# Minibinder edits against a putative pre-16S rRNA nuclease

The target is a putative bacterial pre-16S rRNA nuclease, possibly one domain of the full protein. Its site spans a hydrophobic loop, neighboring strands and helices bearing both nonpolar and charged side chains.

Target sequence: MTGRILGLDPGERRIGVALSDPLGIIAQPHSVIDLRSQNLVEELKRIIAEEGVITIVIGLPVSLDGAERAAAARAREFAATVAQATGLQPVFADERFTTSVAEAALIEGNVSRANRRTTRDKVAAAVMLQGHLDSCRYQQETPDDVS

Starting binder: RKDLNIKIFLEKINGYYYLIFLYFDKNDELYALIPRLFPDMSEEEIKKEFEYKLDAFIKFIEERLKKNQ

Folding the sequences together gives this model.
């Protein structure tokens, strides 16, 4: 089965969107869905059809101390909405530190302040998705260590 | 033109090392590849991962530039 993997990093106002290459090796920033001005379901269906998406990955904060339980609950509710709308059951991925990594990348790249917020959101989604892809590929390449 | 001007940075964030590859196209659209380096990777493993992912990154950028023409 060949197709791209779509990464979603949900926020209250904006959803960061990342997209894999067709072989699932790398993740790239794709877009940002602005929930105040766009229809989530319509945008997801459009991206899935245009890009040939076969899998959806949603960032889930892994609780280290319980301070992020509300964010995890929102992410799970978001995933249920996505599953119902698309028919694709999302997979969850660790999103810890993705915003910090995205910020560091934007600083190194001298991204203007005018573009920083939307660029950060989609880069954070790409960081999350990249971590997911690497974990999946590592398990496939070392099956002997699974047992 | 097949030569892409990719900027490369190394960052340490929360105890993890990241390689940051950035490319800005003519419209200032950002392409970013940000793999994390695992602490037990040898220098040869890091080099192989760099070359593998960078090849995929360049191909992805080239694909998108063709679509946007």
């Amino acid at each position: 089965m060949t197709g791209r993997i779509l990464g979603l990093d949900p926020g209250e106002r904006r959803i960061g969107v990342a997209l894999s290459d067709p072989l699932g090796i790398i993740a790239q920033p794709h877009s940002v869905i602005d929930l105040r001005s766009q229809n989530l379901v319509e945008e997801l269906k459009r991206i899935i059809a245009e890009e040939g998406v076969i899998t959806i990955v949603i960032g889930l904060p892994v609780s280290l101390d319980g301070a992020e339980r509300a964010a995890a609950a929102r992410a799970r509710e978001f995933a249920a909405t996505v599953a119902q709308a698309t028919g694709l059951q999302p997979v969850f991925a660790d999103e810890r530190f993705t915003t910090s990594v995205a910020e560091a990348a934007l600083i190194e790249g001298n991204v203007s302040r005018a573009n920083r917020r939307t660029t950060r959101d989609k880069v954070a989604a790409a960081v999350m998705l990249q971590g997911h892809l690497d974990s999946c590929r590592y398990q496939q390449e070392t099956p002997d260590d699974v047992s | 033109r097949k030569d892409l001007n990719i900027k490369i940075f190394l960052e340490k964030i929360n105890g993890y090392y990241y390689l940051i590859f950035l490319y800005f196209d003519k419209n200032d659209e950002l392409y970013a590849l940000i793999p994390r380096l695992f602490p037990d990777m040898s220098e040869e493993e890091i080099k192989k991962e760099f070359e593998y992912k960078l090849d995929a990154f360049i191909k992805f950028i080239e694909e998108r530039l063709k679509k946007n023409q």

All structures and binding effects here are predicted, not measured. Each mutant is made from, and compared with, the baseline, meaning the best design so far. Residues belong to the binder unless marked as the target's.

## The binder's helix and adjoining sheet

What does Y31H + K53G + F57M do?

Result: Predicted affinity falls sharply. Glycine removes K53's packing on target I26 and its salt bridge to target D134, while M57 loses the phenylalanine's contact with target I26. Position 31 only grazes target Q28 either way. Stripping the helix of these contacts probably contributes, and glycine may also destabilize it.

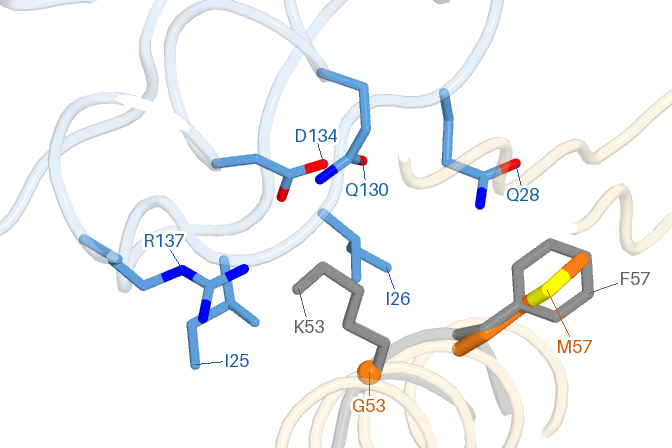
K53G and F57M near target I26, Q28 and D134, with old side chains gray, new ones orange and target residues blue. Dashes in these pictures mark polar contacts in a single prediction; the discussion ignores those that don't recur across predictions.

How does Y18V + L22R + F60V compare?

Result: It ranks lower. F60 lies against target D21, I26 and Q28, whereas the smaller valine reaches only I26. In the sheet, V18 still meets target V101, and R22 gains hydrogen bonds to the backbone of target A105 and E108. The binder shifts, and E63 loses its salt bridge to target R4, so the cost may extend beyond the missing ring.

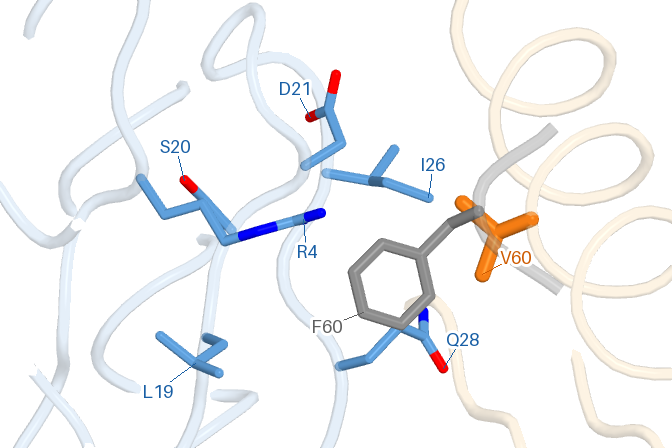
F60V beside target D21, I26 and Q28.

What follows from A32R + I34A + K67H?

Result: Computed binding goes down. R32 keeps the third strand's backbone hydrogen bond to target Q28 and adds packing on target V123. However, A34 no longer reaches target V127, and H67 drops a marginal contact with target E51. The binder also moves, separating I20 from target A105 and L33 from target I26. Lost nonpolar packing is a plausible cause.

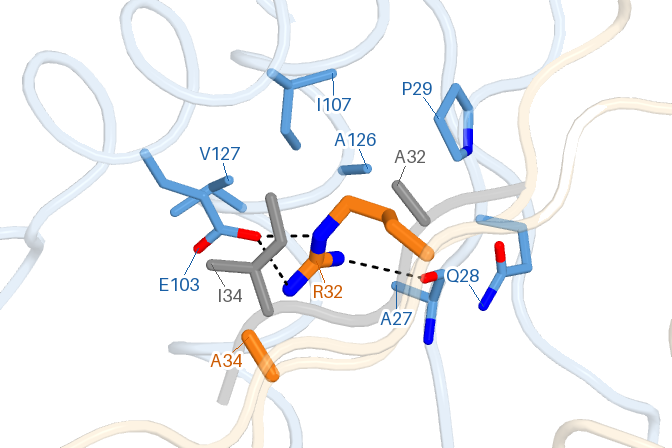
A32R and I34A with target Q28, P29 and V127.

Where does N14L + Y18V + Y52D rank?

Result: About level with the baseline, which stays. L14 and V18 preserve contacts with target F97 and V101, respectively. D52 gives up most of the tyrosine's packing on target I25 and R137. Either that ring is dispensable or new contacts, such as L22 with target A105, compensate.

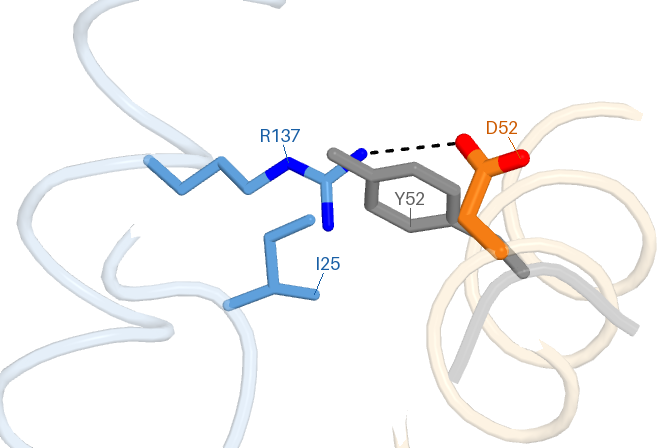
Y52D next to target I25 and R137.

What happens with E11K + F60Y + K67R?

Result: Predicted affinity rises, and this mutant becomes the baseline. On the first strand, E11 places a negative charge beside target E108; lysine turns that pairing into a salt bridge. On the helix, R67 bridges to target E51, although it also approaches the positive target R4. Y60 keeps the phenylalanine's contacts. Better charge matching is the likely benefit, but no edit is tested alone.

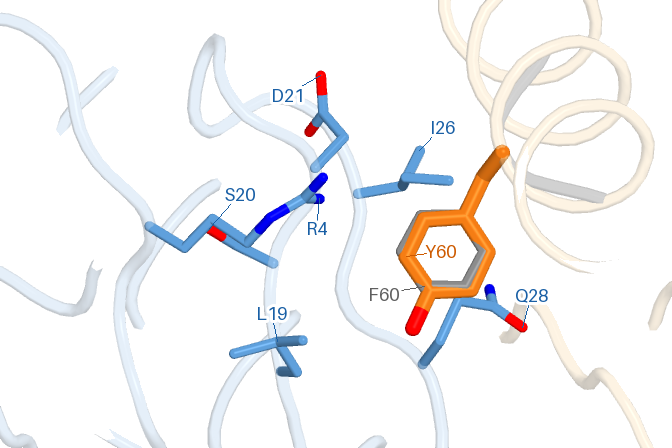
F60Y among target D21, I26 and Q28.

How does I13V + K53Y fare?

Result: The calculation disfavors it. V13 still rests on target S100 and V101. Y53 replaces the salt bridge to target D134 with a hydrogen bond and loses contact with target I26. The contacts point toward position 53, without separating the two edits.

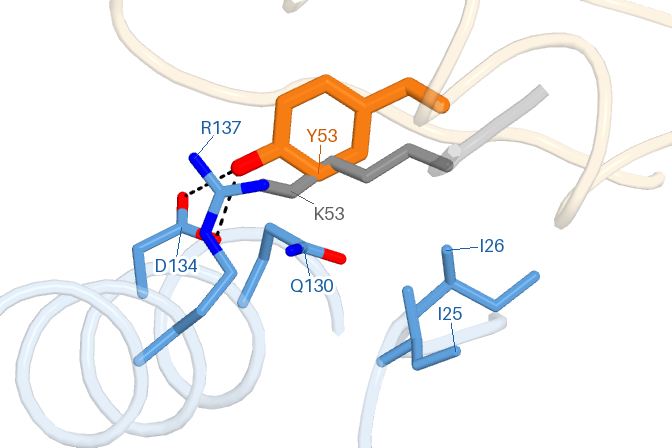
K53Y near target I26, D134 and R137.

What is the effect of I20T + Y52F + K53Y?

Result: The mutant ranks far worse. On the second strand, the smaller, polar T20 nearly loses target A105. F52 retains the tyrosine's packing, and this time Y53 keeps target I26 while hydrogen bonding to target D134 and R137. Weaker sheet packing may compound the loss of the lysine's salt bridge.

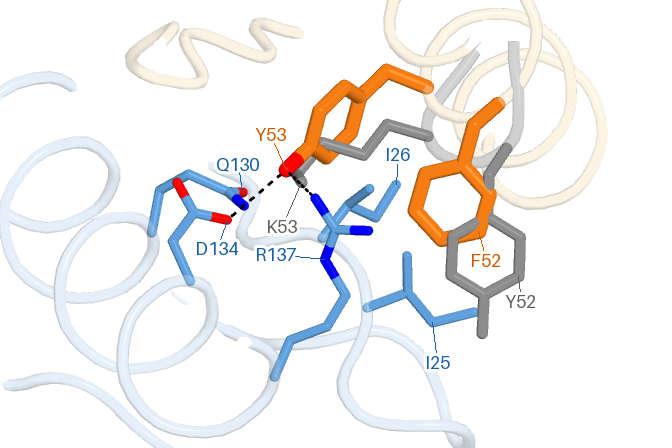
K53Y and Y52F with target I25, I26, D134 and R137.

## The sheet face and the contacts around it

What does I13R + Y52D change?

Result: Computed binding drops steeply. R13 hydrogen bonds to target S100 and still touches target V101, but D52 has no lasting contact. A56 and F57 also lose target I25 and I26, respectively. Since Y52D is tolerated in an earlier combination, suspicion falls on the long, charged arginine, or on the pairing.

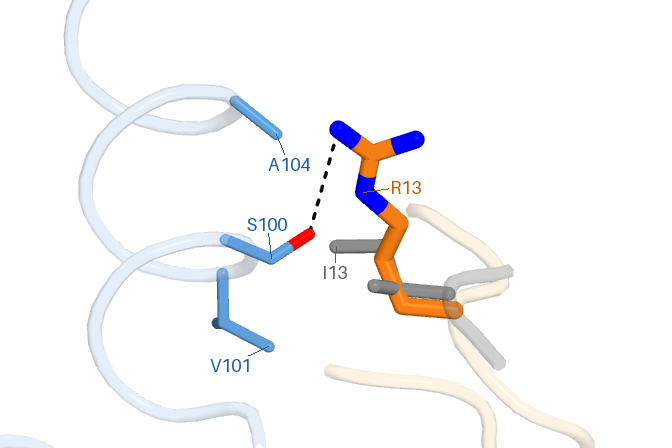
I13R beside target S100, V101 and A104.

How does F38K + K53Y + A56P rank?

Result: There is little change, and the baseline stays. K38 makes a new loop contact with target Y138, Y53 hydrogen bonds to target D134 and R137, and P56 remains on target I25 and I26 despite proline's tendency to disrupt helices. Losing the K53 salt bridge is thus tolerable here, perhaps offset by added contacts.

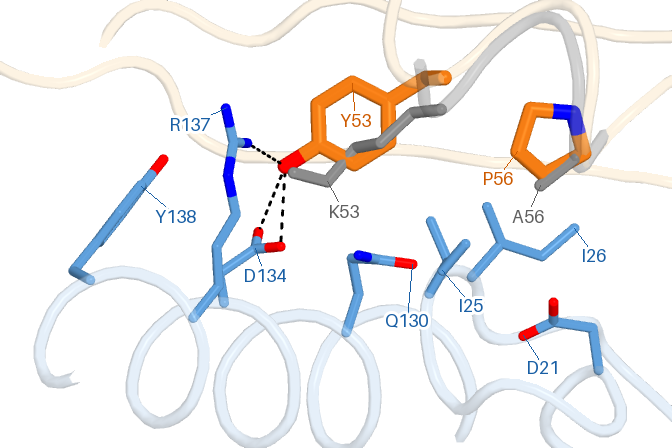
K53Y and A56P near target I25, I26, D134 and R137.

What comes of I13T + I20M?

Result: Predicted affinity falls a long way. T13 scarcely reaches target S100 and V101, while M20 spreads across target A104 and A105. Elsewhere, I34 trades target V127 for target V101. A polar threonine may suit this patch poorly, though methionine could share the blame.

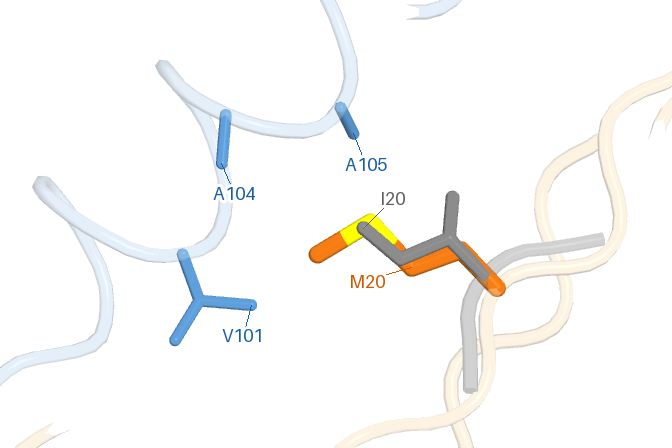
I20M with target V101, A104 and A105.

Where does F9N + Y31Q + L33Y land?

Result: It ranks lower. N9 adds a hydrogen bond to target E108, Y33 keeps target I26 and adds target Q130, and Q31 remains peripheral. These local contacts do not explain the decline. Salt bridges lost elsewhere, from E29 to target K122 and E49 to target R137, might.

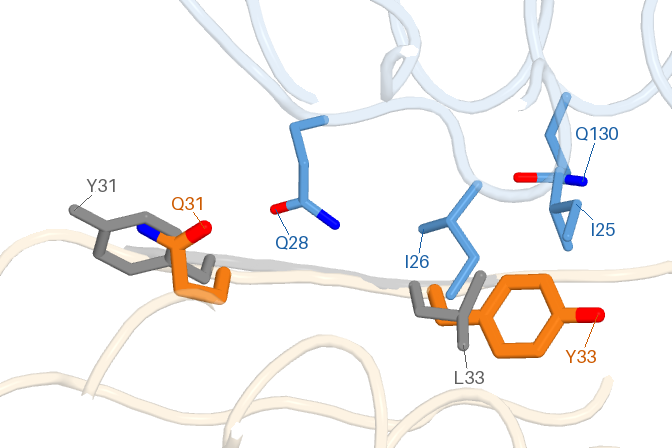
L33Y and Y31Q near target I26, Q28 and Q130.

How does the calculation treat F9K + I13Y + L22F?

Result: The mutant is strongly disfavored. Yet K9 forms a salt bridge with target E108, Y13 stays on target S100 and V101, and F22 extends from target A105 to target L106, G109 and V111. E29 does lose its bridge to target K122. The contacts offer no clear explanation, although the larger rings may fit poorly between the sheet and the target helix.

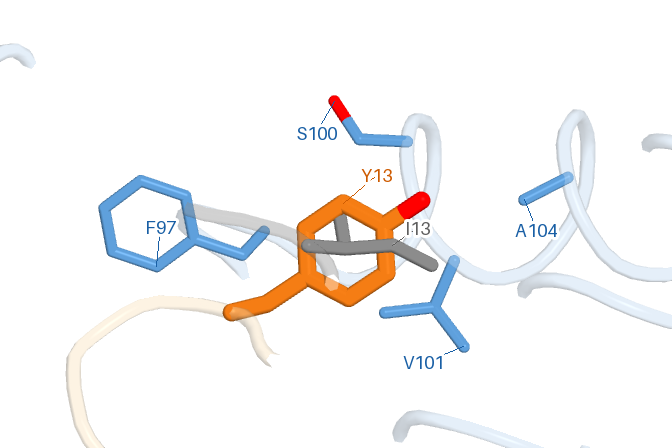
I13Y among target F97, S100, V101 and A104.

## The loops, strands and helix face

What does N14H + F24R + F38K do?

Result: Computed binding goes up, and all three edits enter the baseline. H14 keeps target F97 and adds a hydrogen bond to target S100. R24 exchanges packing on target G109 and V111 for hydrogen bonds to the backbone of target G109 and N110, while K38 reaches target Y138. Polar groups plausibly suit these edges of the site, but the gain belongs to the set.

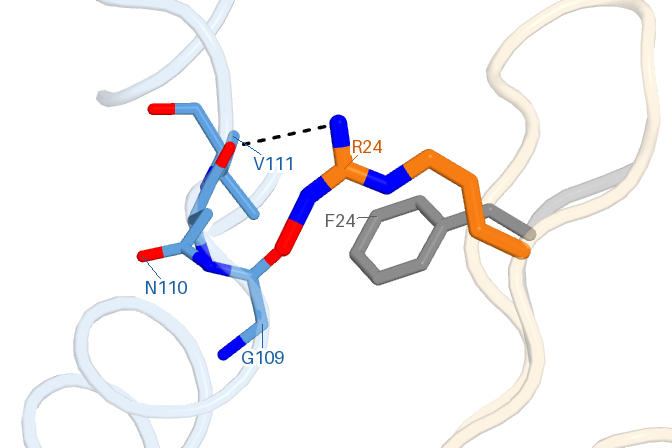
F24R beside target G109, N110 and V111.

How does R1S + I13V compare?

Result: It ranks higher and becomes the baseline. Position 1 has no stable target contact before or after, and valine covers target S100 and V101 as isoleucine does. The contacts leave the gain unexplained. Still, it suggests that I13V is not by itself responsible for the decline with I13V + K53Y.

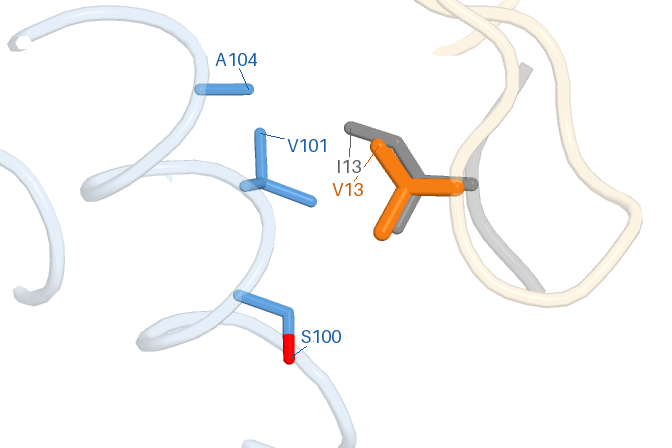
I13V next to target S100, V101 and A104.

What happens with R24K + K38L + Y60F?

Result: Predicted affinity holds about steady, so the baseline is kept. K24 still hydrogen bonds to the backbone of target G109, L38 meets target Y138, and F60 covers target D21, I26 and Q28. Neither the charge at 38 nor the hydroxyl at 60 appears essential.

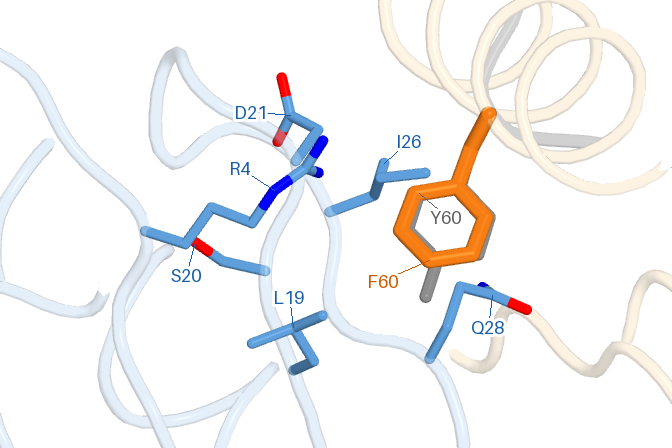
Y60F with target D21, I26 and Q28.

Where does F9L + V13I + A56I rank?

Result: About the same, and the edits are not carried forward. L9 and I13 preserve their positions' contacts. I56 adds target D21 to target I25 and I26, and K7 gains a salt bridge to target E108, while I20 loses target A105. Gains and losses may cancel.

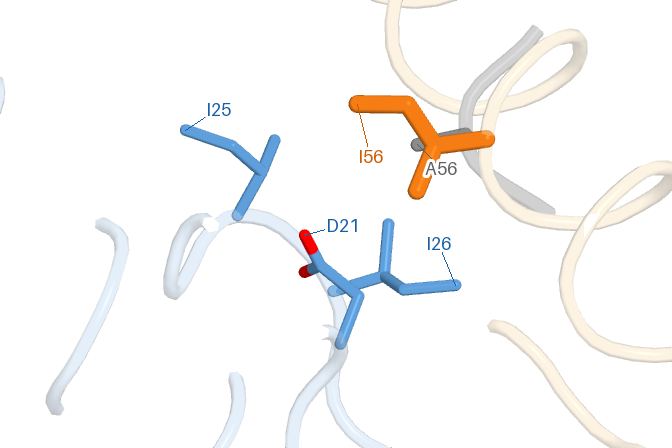
A56I near target D21, I25 and I26.

## What this target wants

The best design carries R1S + E11K + I13V + N14H + F24R + F38K + F60Y + K67R. It ranks far better than the start, and its interface is predicted with confidence.

Final binder: SKDLNIKIFLKKVHGYYYLIFLYRDKNDELYALIPRLKPDMSEEEIKKEFEYKLDAFIKYIEERLKRNQ

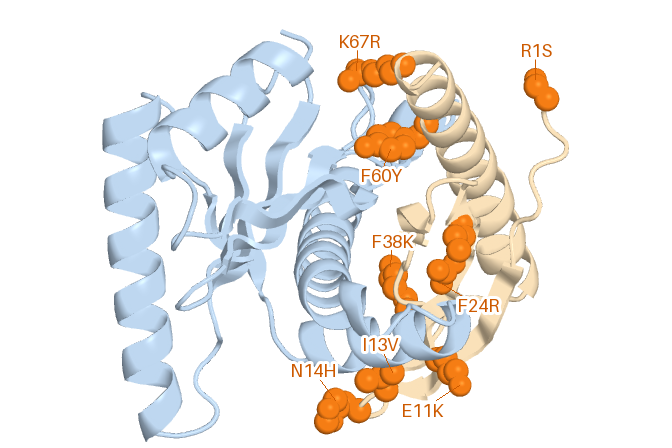
The final complex, with the target pale blue, the binder pale orange and side chains that differ from the start as orange spheres.

On the sheet, the predictions favor branched nonpolar side chains: valine or isoleucine at 13 against target V101, and isoleucine at 20 against target A105. The best design also retains the backbone hydrogen bond from A32 to target Q28, and I34 against target V127. On the helix, the predictions favor F57 and an aromatic ring at 60 over target I26 and Q28.

Around this core they favor complementary charges: K11 with target E108, E29 with target K122, K53 with target D134, and R67 with target E51. Hydrogen bonding side chains suit 14 and 24, and either lysine or leucine serves at 38.

The calculations argue against polar or bulky replacements at 13, threonine or methionine at 20, glycine at 53, and shrinking 34 or 60, although each warning rests on combined edits. Extra contacts alone do not ensure higher predicted affinity.